Designing a nanobody against YhbY

The starting design was a nanobody of 114 residues, with all three of its binding loops set against a largely helical face of YhbY, an RNA-binding protein involved in ribosome assembly. Every structure and outcome here was computed, so each is a plausible prediction that no experiment has checked.

The target sequence: MSSLSPKEKRRLADSVQQEAPHVHVGKRGLCSEVLDEIDRQLEAREVIKVRILKSALQVENCDRKTLAKKLAEAVGAEILDIRGLTAVLYRKRRLYKR

The starting nanobody: QVQLVESGGGLVQAGGSLRLSCAASGSTSPIYSMGWYRQAPGKQRELVAAIYVRDRTNYADSVKGRFTLSRDNAKNTVYLQMNSLKPEDTAVYYCNVLLYGGYWGQGTQVTVSS

Predicted complex (target, then binder):
């Protein structure tokens, strides 16, 4: 039940526009180590910038938008923006209950 | 290419339990995330529960504490344990590989009688 308006998506994406990428995806592509790192960064920051290197596109044999969507789905994140080889992902931290 | 088969639905009295299974086959790639959705007649399909990398789970508020997701690594299968069932849980339950525009199973009917 998380739905962001276009205005909210733009605001969140802008909040990391000037930051260096928090995660790079390279020749290891869509692997457990990369996904674990993305998961940890989302839990720490909620909004992260992911740099998709051309080697990742080659290994996964797909375009940048498709790879960004696969990364987001695997970690339960929403894509706020895709520009060039950069994707901005969002996942709200949850209040854990035991 | 990827095939999803739901099973485990049926008729159960309120307060009872059911365990749904979603078996994935036909894929040589790891499936990192899967979700359960449900749809009652005349209602929109809603997310019930999802499991992501590192077995991170997410539940709809209406099922928290009653439903539990788990994964069997050996069988490439995700289970939804449904306890303390209520008539409002009556729906067709679908599993889905959580890729946008992704694959759906055929669904399994769950009917909870009062």
């Amino acid at each position: 039940m998380s739905s962001l308006s276009p205005k909210e998506k733009r605001r969140l994406a802008d909040s990391v526009q000037q930051e260096a990428p928090h995660v790079h995806v390279g020749k290891r592509g869509l692997c457990s180590e990369v996904l674990d790192e993305i998961d940890r960064q989302l839990e720490a920051r909620e909004v992260i910038k992911v740099r998709i290197l051309k080697s990742a596109l080659q290994v996964e044999n797909c375009d940048r938008k498709t790879l960004a969507k696969k990364l987001a789905e695997a970690v339960g994140a929403e894509i706020l923006d895709i520009r060039g080889l950069t994707a901005v992902l969002y996942r709200k931290r949850r209040l854990y209950k035991r | 290419q990827v095939q999803l088969v739901e099973s485990g639905g049926g008729l159960v009295q309120a307060g009872g339990s059911l365990r749904l299974s979603c078996a994935a086959s036909g894929s040589t790639s790891p499936i990192y995330s899967m979700g359960w959705y449900r749809q009652a007649p005349g209602k929109q399909r809603e997310l019930v529960a999802a499991i992501y990398v590192r077995d991170r789970t997410n539940y709809a508020d209406s099922v928290k504490g009653r439903f539990t997701l788990s994964r069997d690594n050996a069988k490439n299968t995700v289970y939804l344990q449904m306890n303390s069932l209520k008539p409002e849980d009556t729906a067709v339950y679908y599993c889905n590989v959580l890729l946008y525009g992704g694959y759906w199973g055929q669904g399994t009917q769950v009917t909870v009688s009062s």

Numbering runs sequentially along each chain and follows no antibody scheme. In the binder's CDR1, Tyr32 rested on target Leu35. In CDR2, Tyr52 and Val53 covered the target around Ala74 and Val75, while Arg54 and Arg56 formed salt bridges with target Asp39 and Glu43. In CDR3, Leu98 and Leu99 leaned on target Glu73 and Lys70. This design was the first baseline.

Round one changed binder tyrosine 32 to arginine and tyrosine 100 to phenylalanine, and it ranked worse. No reliable pose emerged. Tyr100 had made no steady contact, so the likelier cause was putting a charge where a ring had met the target's hydrophobic Leu35.

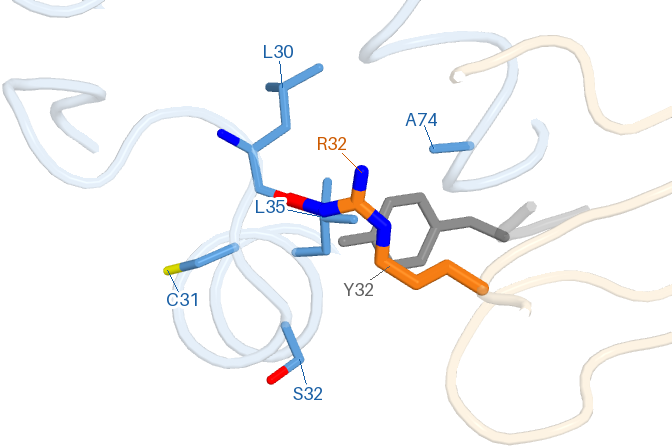
Tyrosine 32 to arginine, with the old side chain gray, the new one orange, and target residues including Leu30 and Leu35 blue. Only one of the repeated predictions is pictured each time, with dashes for its possible hydrogen bonds; a bond that most other predictions lack is treated as absent in the text.

Round two, tyrosine 32 to aspartate with arginine 56 to phenylalanine, scored far below the baseline. The binder's placement became uncertain. Aspartate is a poor partner for target Leu35, and phenylalanine cannot form a salt bridge with target Glu43, so either edit could have hurt.

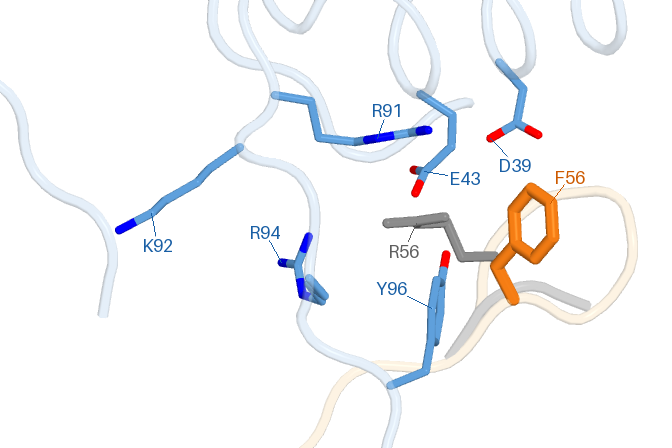
Arginine 56 to phenylalanine, overlaid on the earlier pose, with target Glu43, Arg91 and Arg94.

In round three, arginine 54 to proline and leucine 99 to methionine ranked far worse, with no dependable pose. Proline removed the charge that had paired with target Asp39 and may have distorted CDR2, while methionine replaced the leucine that had met target Lys70.

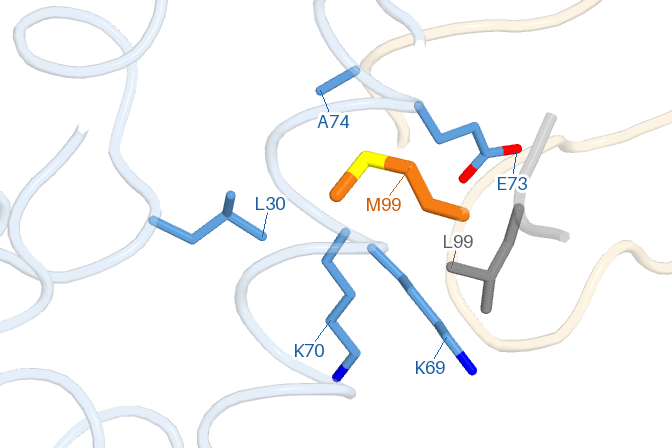
Leucine 99 to methionine, overlaid on the earlier pose, with target Lys70 and Glu73.

Round four paired arginine 54 to histidine with valine 97 to arginine and scored far below the baseline. The complex was left unresolved. Histidine, shorter and mostly neutral, probably could not replace the bridge to target Asp39. Binder Val97 had no steady contact, but arginine there might have disturbed the base of CDR3.

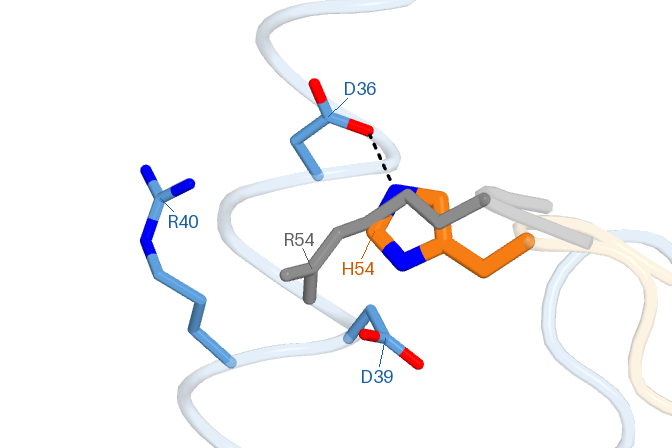
Arginine 54 to histidine, with target Asp36, Asp39 and Arg40.

Tyrosine 32 to phenylalanine and tyrosine 100 to valine, in round five, ranked about level with the baseline. Phe32 lay against target Leu30, Cys31, Ser32 and Leu35, and the Val100 backbone hydrogen-bonded to target Glu73. The hydroxyl of binder Tyr32 seemed dispensable, but the added contacts brought no clear gain, and neither edit was kept.

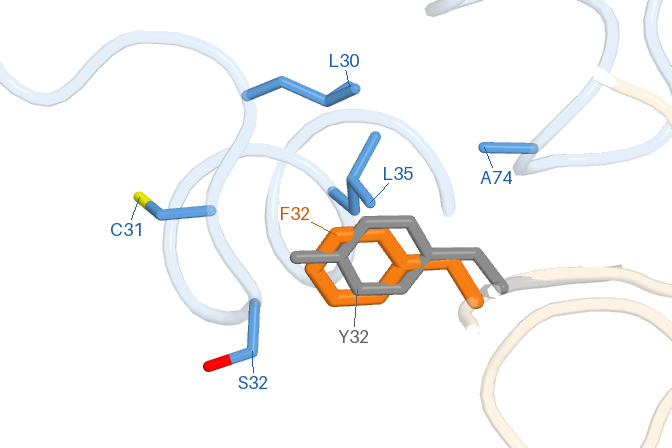
Tyrosine 32 to phenylalanine, with target Leu30, Cys31, Ser32 and Leu35.

Round six changed serine 33 to arginine and arginine 56 to proline, and scored below the baseline. There was no trustworthy pose to inspect. Ser33 had only grazed target Glu73 and Ala74, so arginine may have been too bulky there, and proline gave up the charge facing target Glu43.

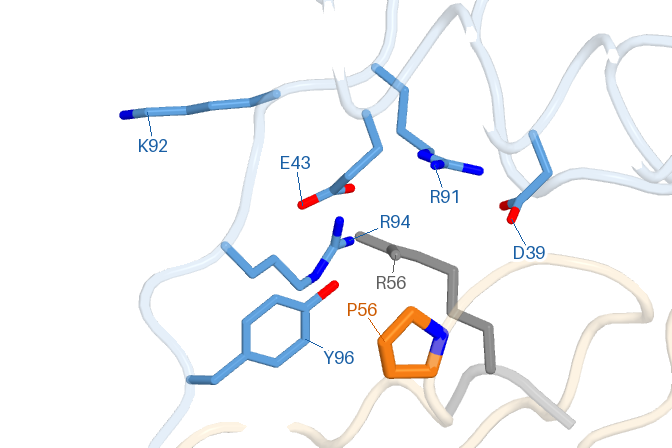
Arginine 56 to proline, overlaid on the earlier pose, with target Glu43, Arg91 and Arg94.

With tyrosine 32 to alanine and leucine 99 to isoleucine, round seven ranked worse, and its docking was uncertain. Alanine probably left target Leu35 uncovered, while isoleucine, branching nearer the backbone, may have fitted target Lys70 less well.

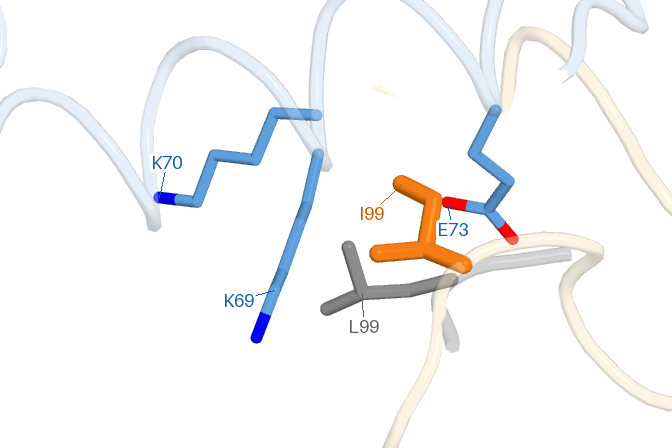
Leucine 99 to isoleucine, overlaid on the earlier pose, with target Lys69, Lys70 and Glu73.

Round eight, tyrosine 52 to aspartate and valine 97 to proline, ranked far worse and yielded no clear pose. Tyr52 had covered target Ala74, Val75 and Gly76, an uncharged patch with little to offer a carboxylate. Proline could also have strained CDR3.

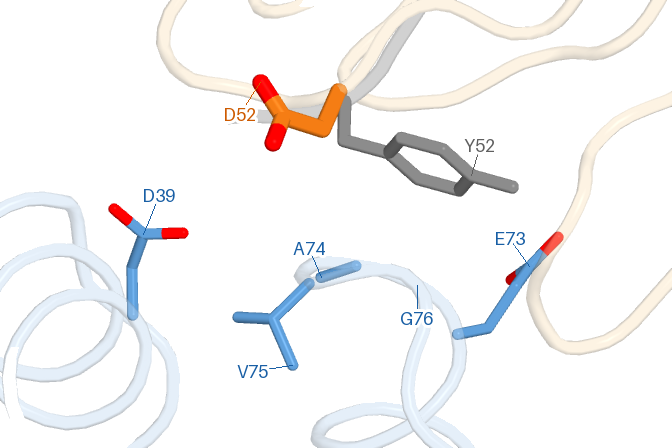
Tyrosine 52 to aspartate, overlaid on the earlier pose, with target Ala74, Val75 and Gly76.

Round nine changed serine 29 to glycine and valine 53 to tyrosine, and scored above the baseline. Like valine, Tyr53 touched target Leu35 and Val75 and bonded backbone to backbone with Ala74. It traded packing on target Asp39 for Asp36, and added hydrogen bonds to Asp36 and the backbone of target Ser32. Binder Arg54 also moved its salt bridge from Asp39 to Asp36. A ring with a polar tip plausibly suited this boundary between oily and acidic surface. Position 29, in CDR1, made no steady contact either way, though an indirect effect was possible. Both edits entered the baseline.

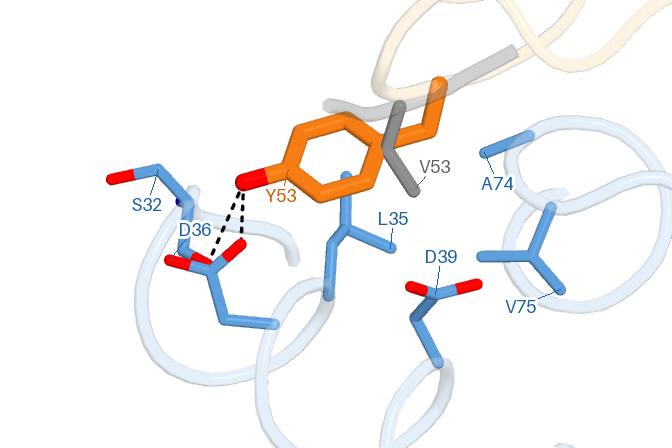
Valine 53 to tyrosine, with target Ser32, Leu35, Asp36 and Val75.

In round ten, tyrosine 52 to leucine and tyrosine 53 to methionine scored far below the new baseline. The binder could not be placed reliably. Hydrophobicity alone was apparently insufficient: leucine offered no flat ring to the target around Gly76, and methionine had no hydroxyl for target Asp36.

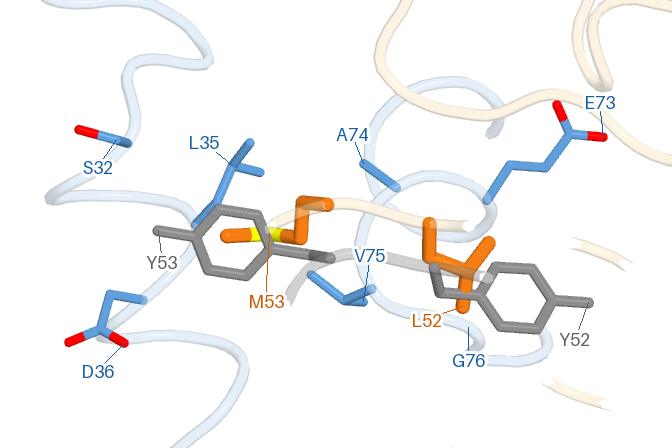
Tyrosine 52 to leucine and tyrosine 53 to methionine, with target Leu35, Asp36, Ala74 and Val75.

Threonine 57 to isoleucine and tyrosine 100 to glycine made up round eleven, which ranked better. In CDR2, the Thr57 backbone had bonded to target Arg94, which Ile57 only brushed. In CDR3, where Tyr100 had lacked a steady partner, the backbones of Gly100 and Gly101 both bonded to target Glu73. Glycine's flexibility may have let the loop settle around that acid, where valine had earlier engaged it without a gain. The edits were never separated, and both were carried forward.

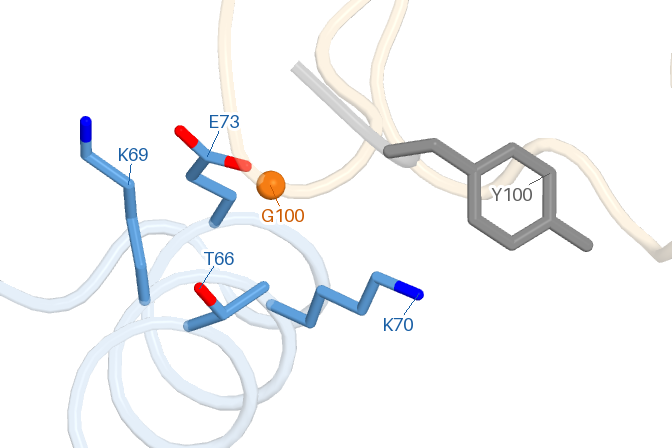
Tyrosine 100 to glycine, with target Thr66, Lys69, Lys70 and Glu73.

Round twelve, arginine 54 to valine with leucine 99 to valine, ranked far worse. No convincing complex formed. Leu99 had by then been only lightly touching target Lys70 and Glu73, making the loss of the Arg54 bridge to target Asp36 the stronger suspect.

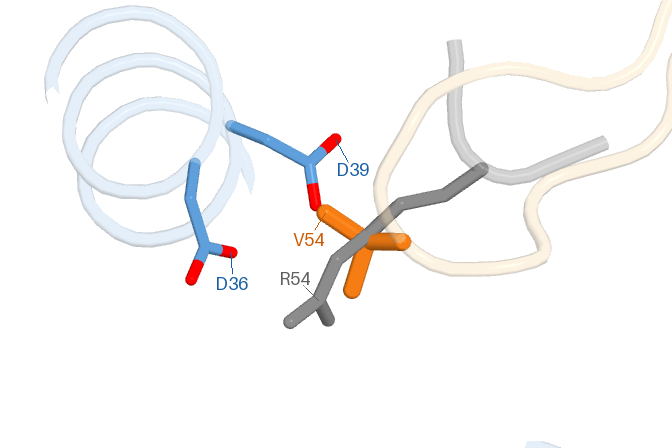
Arginine 54 to valine, with target Asp36 and Asp39.

Round thirteen changed tyrosine 52 to lysine and leucine 98 to glycine, and scored far below the baseline. The binder docked differently, with Lys52 bridging to target Asp39 and the Gly98 backbone bonding to target Arg91. These polar contacts apparently could not make up for the former packing along target Glu73 to Gly76.

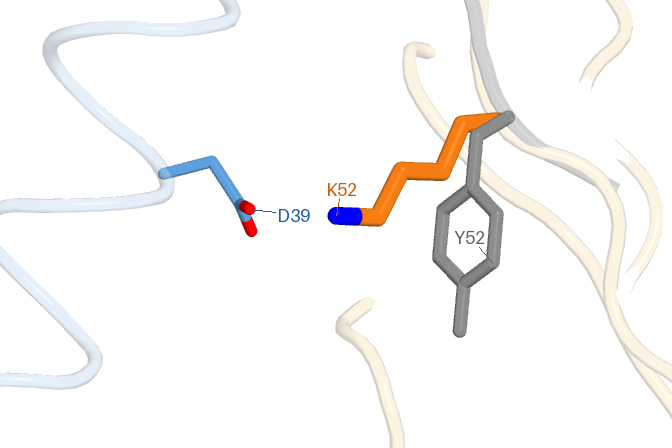
Tyrosine 52 to lysine, with the old binder overlaid on the new pose beside target Asp39.

With tyrosine 53 to phenylalanine and glycine 100 to proline, round fourteen ranked worse. Phe53 kept the packing and the backbone bond to target Ala74 but lost the hydrogen bonds to target Ser32 and Asp36. Pro100, which has no amide hydrogen to donate, lay against target Thr66, Lys69 and Lys70. Target Glu73 gained contact with binder Tyr52 but lost Leu98 and its bonds to the CDR3 backbone. Either set of missing bonds could explain the drop.

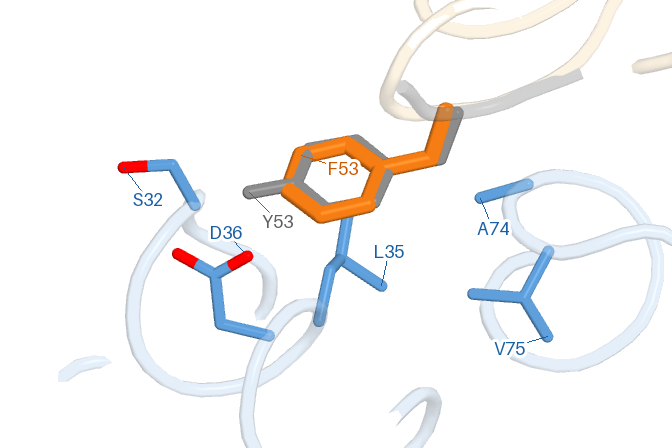
Tyrosine 53 to phenylalanine, with target Ser32, Leu35 and Asp36.

Round fifteen, tyrosine 32 to phenylalanine and leucine 98 to histidine, scored below the baseline. Phe32 preserved the contacts with target Leu30, Leu35 and Ala74, so suspicion fell on His98, which only skimmed target Glu73 where leucine had packed. Binder Gly101 also lost its bond to Glu73, and Arg56 its bond to the backbone of target Lys92.

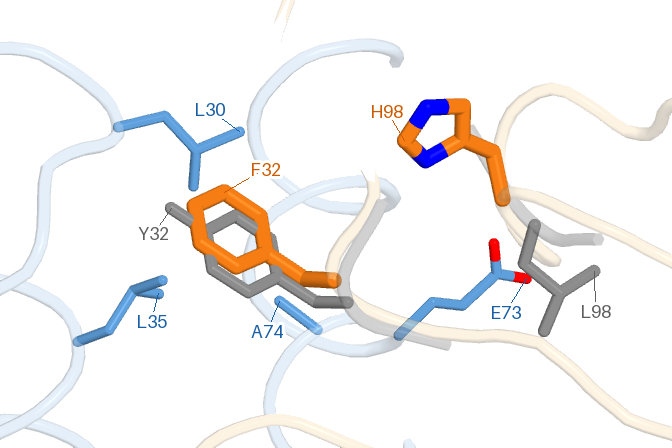
Tyrosine 32 to phenylalanine and leucine 98 to histidine, with target Leu30, Leu35, Glu73 and Ala74.

In round sixteen, tyrosine 52 to arginine and leucine 99 to alanine ranked far worse, leaving the pose in doubt. A flexible, charged chain was probably a poor substitute for the ring over target Ala74 to Gly76, although shortening binder Leu99 may have contributed.

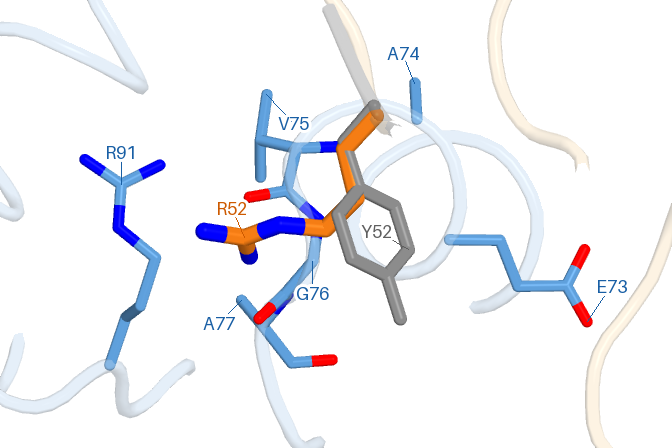
Tyrosine 52 to arginine, overlaid on the earlier pose, with target Ala74, Val75, Gly76 and Arg91.

The best design was therefore that of round eleven, carrying Gly29, Tyr53, Ile57 and Gly100. It ranked far better than the start, and its interface was predicted with confidence.

Its sequence: QVQLVESGGGLVQAGGSLRLSCAASGSTGPIYSMGWYRQAPGKQRELVAAIYYRDRINYADSVKGRFTLSRDNAKNTVYLQMNSLKPEDTAVYYCNVLLGGGYWGQGTQVTVSS

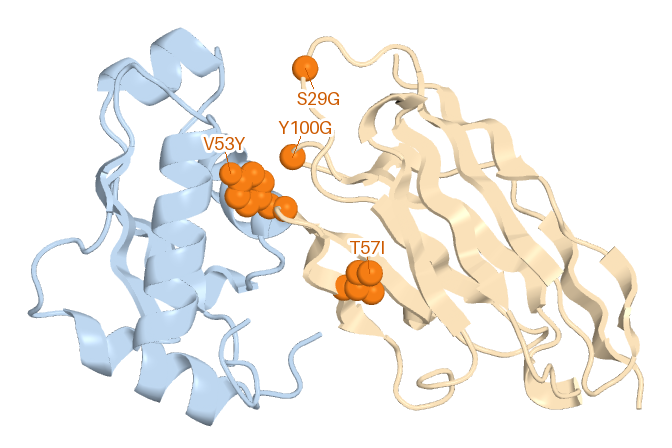
The final complex, with the target pale blue, the binder pale orange, and side chains that differ from the start as orange spheres.

So what did YhbY want from a binder? Since edits always came in pairs, each preference is an inference. The predictions favored an aromatic center: a ring at binder position 32 against target Leu30 and Leu35, Tyr52 over target Ala74 to Gly76, and Tyr53 offering its hydroxyl to target Ser32 and Asp36. Beside it, they favored Arg54 and Arg56 opposite target Asp36 and Glu43. In CDR3, they favored Leu98 against target Glu73, with glycines at 100 and 101 presenting their backbones to the same acid. They argued against charged or small residues in place of the rings, against giving up either arginine, and against proline in these loops.